# Antibody Fv mutations against an AlpA family phage regulatory protein

The target was an AlpA family phage regulatory protein from Pseudomonadota.

Target sequence: MQTAPFTTSSEARATTSATTSSGALAATSPIRLLMLPAVLERVTISRSGWYIGIREGRYPAPVRLSPRRVAWRESDINRLIQQLAAE

Starting Fv (H: heavy, L: light, each numbered sequentially; unprefixed residues are the target's): VH: QVQLQESGPGLVKPSETLSLTCTVSGGHISPRMVSWIRQPPGKGLEWIGYIGIFGRPNYNPSLKSRVTISVDTAKNQFSLNLNSVTAADTAVYYCARPSRESPKSKGKSQFKVVWGQGTPVTVSS VL: DIVMTQSPLSLPVTPGEPASMSCRSSQSDPDEDPGNDLDWYLQKPGQSPQLLIYLVSIRDSGVSDRFSGSGSGTNFTLKISRVEAEDVGVYYCMQAIASLRTFGPGTKVDIK

The predicted pose of the binder on its target:
Amino acid sequence: MQTAPFTTSSEARATTSATTSSGALAATSPIRLLMLPAVLERVTISRSGWYIGIREGRYPAPVRLSPRRVAWRESDINRLIQQLAAE
Amino acid sequence: QVQLQESGPGLVKPSETLSLTCTVSGGHISPRMVSWIRQPPGKGLEWIGYIGIFGRPNYNPSLKSRVTISVDTAKNQFSLNLNSVTAADTAVYYCARPSRESPKSKGKSQFKVVWGQGTPVTVSS
Amino acid sequence: DIVMTQSPLSLPVTPGEPASMSCRSSQSDPDEDPGNDLDWYLQKPGQSPQLLIYLVSIRDSGVSDRFSGSGSGTNFTLKISRVEAEDVGVYYCMQAIASLRTFGPGTKVDIK
Repeated sequence: MQTAPFTTSSEARATTSATTSSGALAATSPIRLLMLPAVLERVTISRSGWYIGIREGRYPAPVRLSPRRVAWRESDINRLIQQLAAE
Repeated sequence: QVQLQESGPGLVKPSETLSLTCTVSGGHISPRMVSWIRQPPGKGLEWIGYIGIFGRPNYNPSLKSRVTISVDTAKNQFSLNLNSVTAADTAVYYCARPSRESPKSKGKSQFKVVWGQGTPVTVSS
Repeated sequence: DIVMTQSPLSLPVTPGEPASMSCRSSQSDPDEDPGNDLDWYLQKPGQSPQLLIYLVSIRDSGVSDRFSGSGSGTNFTLKISRVEAEDVGVYYCMQAIASLRTFGPGTKVDIK
């Protein structure tokens, strides 16, 4: 049923109903978290390769959601992909 | 070869801040993570935390409220600050990081974790 | 938090013979399978710790093939196929669940 139970819907548009403080609004976006399957698909990497990279400090560490659950910030995954693509 | 050396005061008074520096030589800090670990006298190892890619710190939850780890890439230095110390914070403090031991250039490197020699810190009045 | 235990805490050995020690994690089934991120370190007398095994079974560079790691879930084993005098010291397991690291209490290996 749910592939990523800790994935929250982001407010994809930075809604600016607060009128003119564009600087403050530009600083805020909803944080989206990705579970491991989504991360592996986006980075196009094996599970073992992913954890080896984290161990070696090349890939971002996840956030801990609970004693038994972790997830990755989508912004960190996107930033990683941008760095890899720029090689 | 990459080498790590911890430095800082060996004696800190209770309630003060313990400040340590880990200096990296023979290589650069980024993009590698650096960990801080401590070992109280006669006891086992305790992970304090690390700072990883994109500058994300990760701390041992039991220490999180008192600890800050930071990096100065211009000086090839990592720092540890531990606030409000007590006698329980007496330990040998280590820094450690992943490193590739390469005979030369690319492609032939092997993964390794490098530890500093450790610096003893005593918390006492 | 994760609690790690190690058994035995003291392991007398005879050079030339095999040795085995175990590590157990209180966290049995981490989400997205990060429980395979288990390391073994050796701290020889008077020295800094050194990595032996990471990700359960991968030897660090330069580590003798006399050392092997295995396990899954919450139970992990380090084996030495033939003990040498230089193997004395304290062996720590460490579970690295992505952003958290927890050491076990150590197994002290001494020559009989």

All structures and binding effects were predicted by a model, not measured.

## CDR-L1 and CDR-L3

L:D33S left predicted binding about unchanged. The aspartate had only grazed Arg47 and Tyr51. Serine brought a backbone hydrogen bond to Arg47, and L:Asp31 gained a salt bridge with Arg68, but the starting design remained the incumbent.

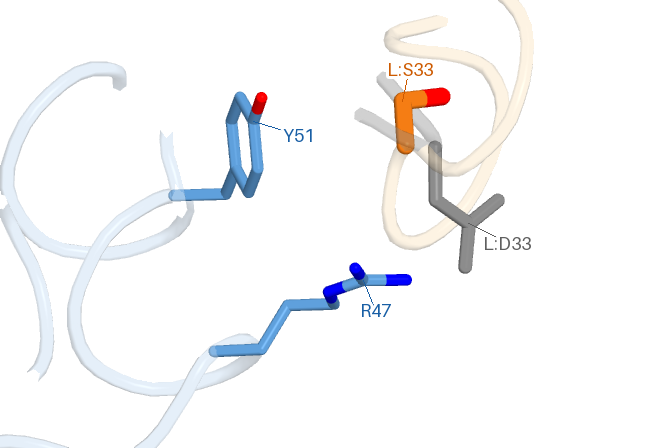
L:D33S beside Arg47 and Tyr51, with the old side chain gray, the new one orange and target residues blue. Dashes in these pictures mark polar contacts in a single prediction; a bond that most other predictions lack is treated as absent in the text.

L:S99G/L:L100M also made little difference in silico and was not kept. Glycine lost the serine's faint contact with Pro62 and Arg64, while methionine only brushed Arg64, where leucine had packed.

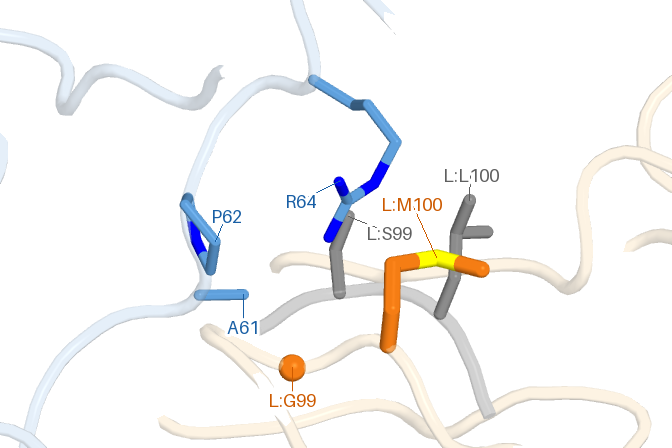
L:S99G/L:L100M near Ala61, Pro62 and Arg64.

L:D33E/L:A98L gave a predicted gain and became the incumbent, with a shifted pose. The longer glutamate formed a salt bridge with Arg47. L:Ala98 had rested on Pro62, whereas leucine packed against Arg68 and Val70 and made a backbone hydrogen bond to Arg64. Extra reach plausibly helped at both sites, though neither mutation was tested alone.

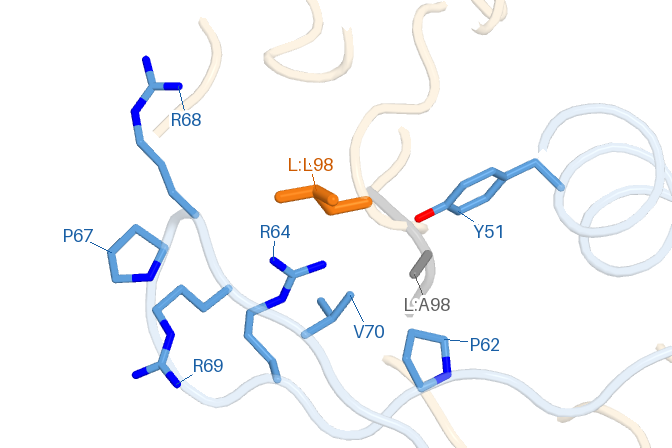
L:A98L among Tyr51, Pro62, Arg64, Arg68 and Val70.

## CDR-H2 and the surrounding loops

H:M33Y/H:R56T/L:P34L performed about as well as the incumbent in silico and was set aside. In CDR-H1, tyrosine kept methionine's contact with Gly57 but not Arg55. H:Arg56 had formed a salt bridge with Asp76 while lying close to the like-charged Arg73; threonine instead hydrogen-bonded to Arg73 and packed on Ala61 and Val63. L:Leu34 met Ser48, where proline had grazed Arg47.

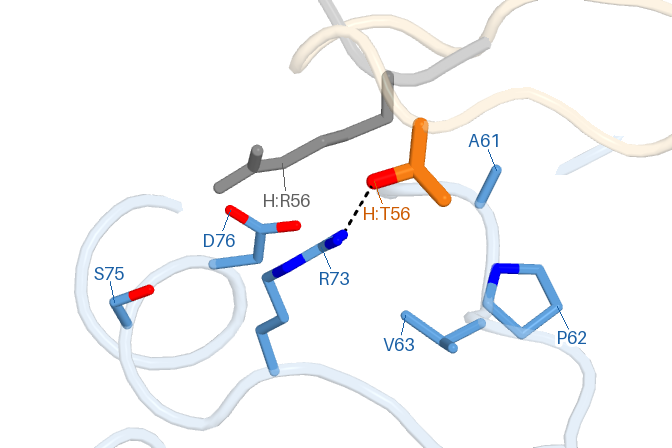
H:R56T near Ala61, Val63, Arg73 and Asp76.

H:R56T/H:S99G/L:A96L was more likely to bind, by the model, and all three mutations were carried forward. H:Thr56 packed on Val63, giving up the Asp76 salt bridge but removing the charge beside Arg73. L:Leu96 reached Arg55, with which alanine had made no stable contact. Position H:99 in CDR-H3 had no persistent target contact before or after. Less repulsion and added packing are plausible causes, but their shares are unknown.

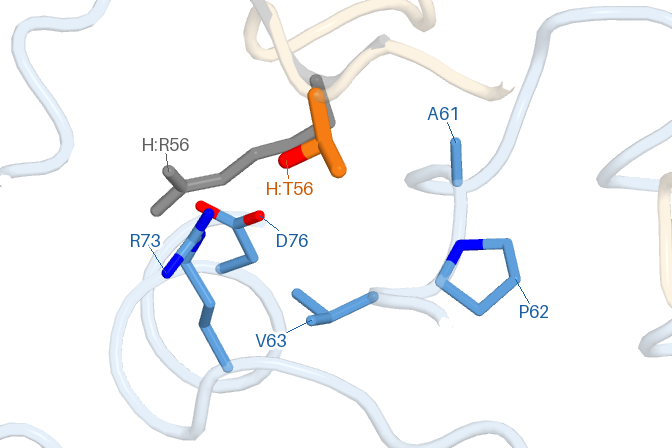
H:R56T near Val63, Arg73 and Asp76, with the previous binder overlaid on the mutant's pose.

H:G55T produced a large predicted loss. The glycine had made no lasting target contact, yet the mutant could not be placed with confidence. This loop may need a backbone conformation that glycine allows and β-branched threonine resists.

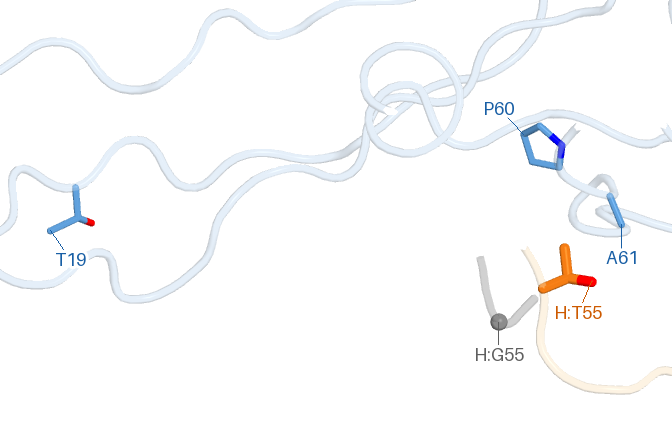
H:G55T with Thr19, Pro60 and Ala61.

H:M33Y/L:P34L badly underperformed the incumbent in silico. Methionine had packed on Gly57 and proline had lightly touched Ile52, but no reliable pose emerged for their replacements. The pair had been tolerated in a design lacking H:S99G and L:A96L, so its effect appeared to depend on the background.

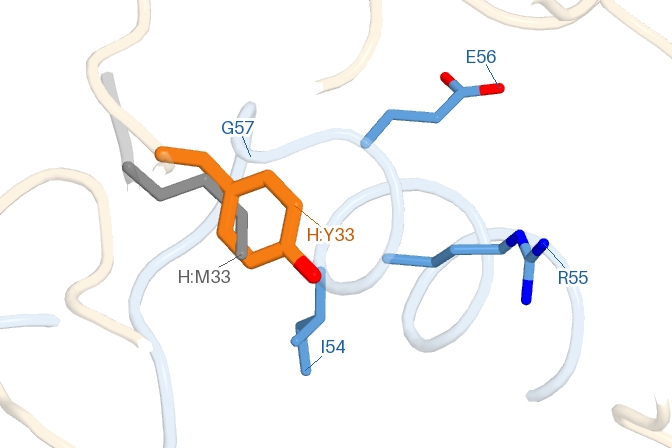
H:M33Y near Ile54, Arg55, Glu56 and Gly57.

With H:Y50N/H:F111W, the Fv was far less likely to bind, by the model. H:Tyr50 had packed on Ala61, and H:Phe111 in CDR-H3 on Arg55 and Glu56. Neither replacement held a target contact. Asparagine may have been too small, tryptophan too bulky, or both.

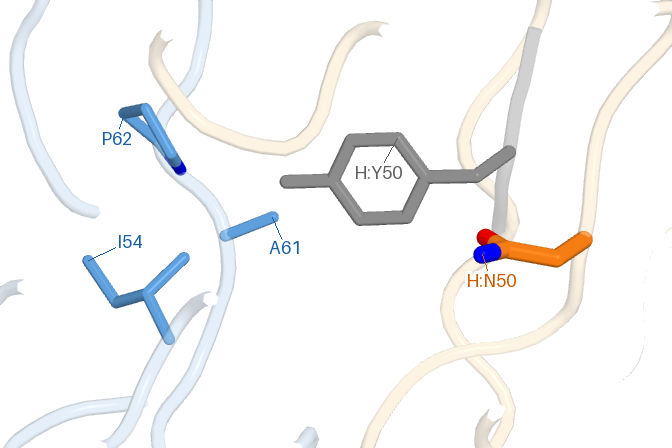
H:Y50N near Ile54, Ala61 and Pro62.

H:G55T/H:Q110T brought a steep predicted loss and no trustworthy pose. Neither original residue had consistently touched the target. H:G55T alone had behaved the same way, so little could be learned about the CDR-H3 mutation.

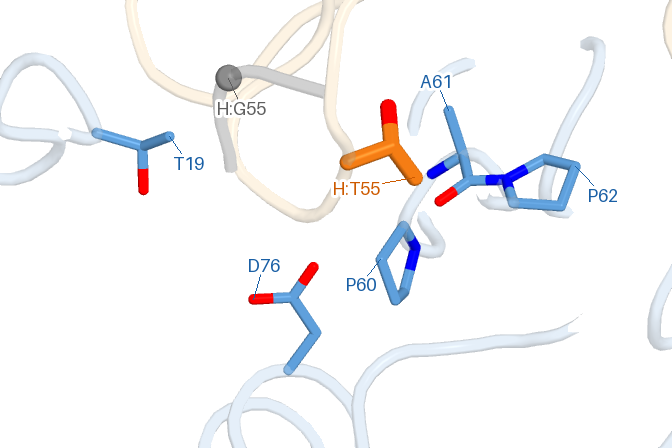
H:G55T overlaid on the incumbent's pose, near Pro60, Ala61, Pro62 and Asp76.

## The light chain around Arg64 and Tyr51

L:S99T outperformed the incumbent in silico and replaced it. Threonine preserved the serine's packing on Pro62 and added a hydrogen bond to Arg64. Its extra methyl group may have helped hold the residue in a suitable orientation.

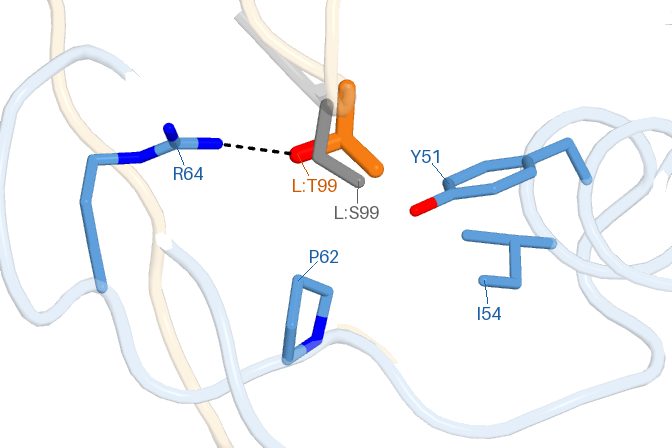
L:S99T beside Pro62 and Arg64.

L:P34L alone caused a large predicted loss. Leucine packed on Ser48 and Tyr51, whereas proline had no stable contact in this incumbent, so the contacts did not explain the result. Proline's rigidity may have helped shape CDR-L1.

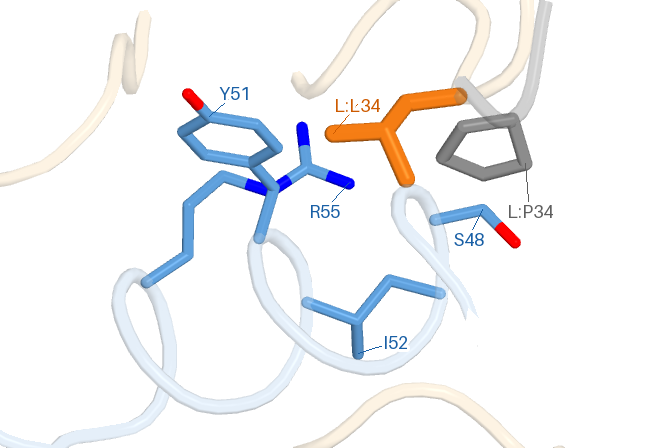
L:P34L near Ser48, Tyr51, Ile52 and Arg55.

## The target's Gly57–Val70 stretch

H:M33Y/H:P98T/H:R100Y was much less likely to bind, by the model. H:Tyr33 kept the Gly57 contact, packed on Ala61 and hydrogen-bonded to the backbones of Tyr59 and Ala61. In CDR-H3, H:Tyr100 reached Arg58, where arginine had no steady partner, while H:Thr98 only skimmed Arg55 and Glu56, replacing proline's packing on Glu56.

Elsewhere, despite some new light-chain contacts, H:Ile53 lost Gly57, H:Asn58 lost its hydrogen bond to Arg64, and L:Leu98 lost Tyr51. The new interactions may have come at the expense of more useful ones.

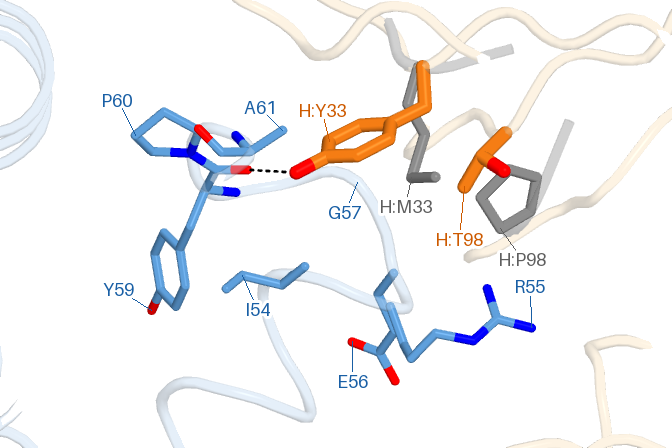
H:M33Y/H:P98T near Glu56, Gly57, Tyr59 and Ala61.

H:N58F fell far behind the incumbent in silico. The CDR-H2 asparagine had hydrogen-bonded to Arg64 and the Pro62 backbone. Phenylalanine, whose ring cannot replace those bonds, packed on Ala61 instead. The pose shifted, H:Tyr50 lost Ala61, H:Thr56 lost Val63, and H:Arg32 approached the like-charged Arg58. The site appeared to need a compact polar group.

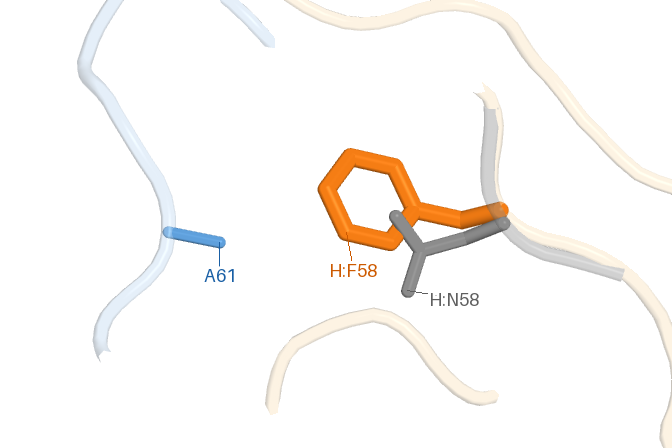
H:N58F beside Ala61, with the previous binder overlaid on the mutant's pose.

L:L98D led to a large predicted loss, with no dependable pose. Leucine had packed against Tyr51, Arg68 and Val70 and made a backbone hydrogen bond to Arg64. Despite the nearby arginines, this patch seemed to favor nonpolar surface, perhaps because burying a carboxylate is costly.

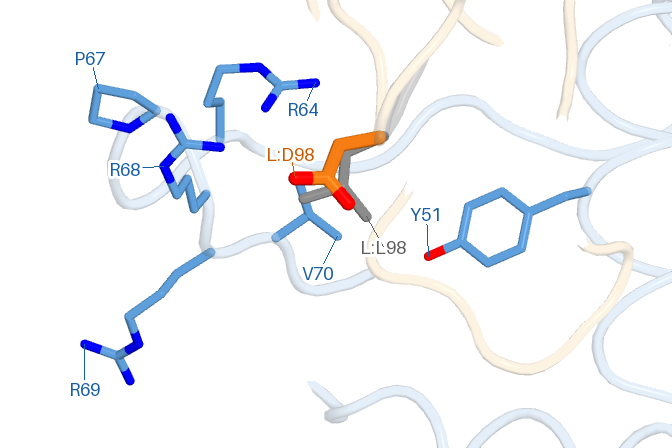
L:L98D overlaid on the incumbent's pose, among Tyr51, Arg64, Arg68 and Val70.

H:M33Y/H:P98T/L:D29P underperformed by a wide margin in silico. H:Tyr33 again added backbone hydrogen bonds to Tyr59 and Ala61, H:Thr98 lost proline's Glu56 contact, and L:29 engaged the target in neither form. The same H:Ile53, H:Asn58 and L:Leu98 contacts disappeared as in the mutant containing H:R100Y. This implicated the shared H:M33Y/H:P98T pair without separating its members.

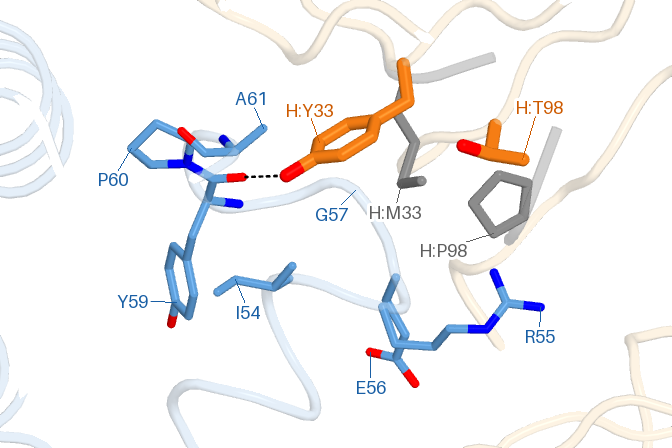
H:M33Y/H:P98T beside Arg55, Glu56, Gly57, Tyr59 and Ala61.

## The assembled interface

The best design carried H:R56T/H:S99G/L:D33E/L:A96L/L:A98L/L:S99T. It was far more likely to bind than the start, by the model, and its interface was confidently predicted.

Final Fv: VH: QVQLQESGPGLVKPSETLSLTCTVSGGHISPRMVSWIRQPPGKGLEWIGYIGIFGTPNYNPSLKSRVTISVDTAKNQFSLNLNSVTAADTAVYYCARPGRESPKSKGKSQFKVVWGQGTPVTVSS VL: DIVMTQSPLSLPVTPGEPASMSCRSSQSDPDEEPGNDLDWYLQKPGQSPQLLIYLVSIRDSGVSDRFSGSGSGTNFTLKISRVEAEDVGVYYCMQLILTLRTFGPGTKVDIK

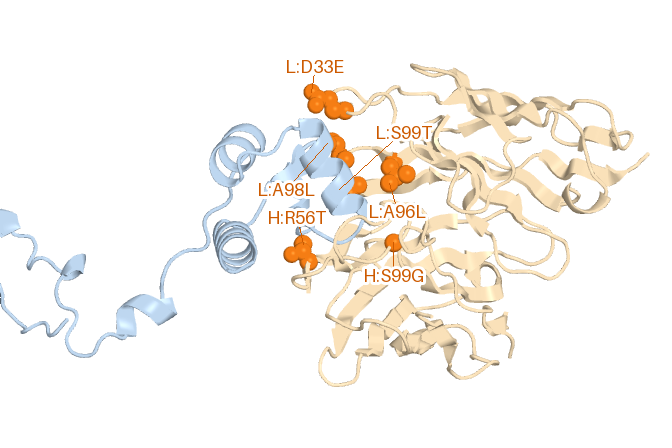
The final complex, with the target pale blue, the binder pale orange and side chains differing from the start as orange spheres.

The predictions favored nonpolar packing combined with well-placed polar groups. H:Phe54 covered Pro60, Asp76, Arg79, Leu80 and Gln83, although it was never varied. H:Met33, H:Tyr50, H:Ile53, H:Pro98 and H:Phe111 lined the Glu56–Ala61 stretch. Leucine suited L:98, against Tyr51, Arg68 and Val70, and L:96, against Arg55.

Small, neutral hydrogen-bonding side chains were favored at H:Asn58 and L:Thr99 for Arg64, and at H:Thr56 for Arg73. Acidic CDR-L1 residues met other arginines: L:Asp37 and L:Asp39 paired with Arg55, and in the final model L:Asp31, rather than L:Glu33, paired with Arg47.

The predictions argued against an aspartate at L:98, a bulky ring at H:58, and combining H:M33Y with H:P98T or H:Y50N with H:F111W. They also favored keeping H:Gly55 and L:Pro34, which probably supported loop shape despite making no steady target contact.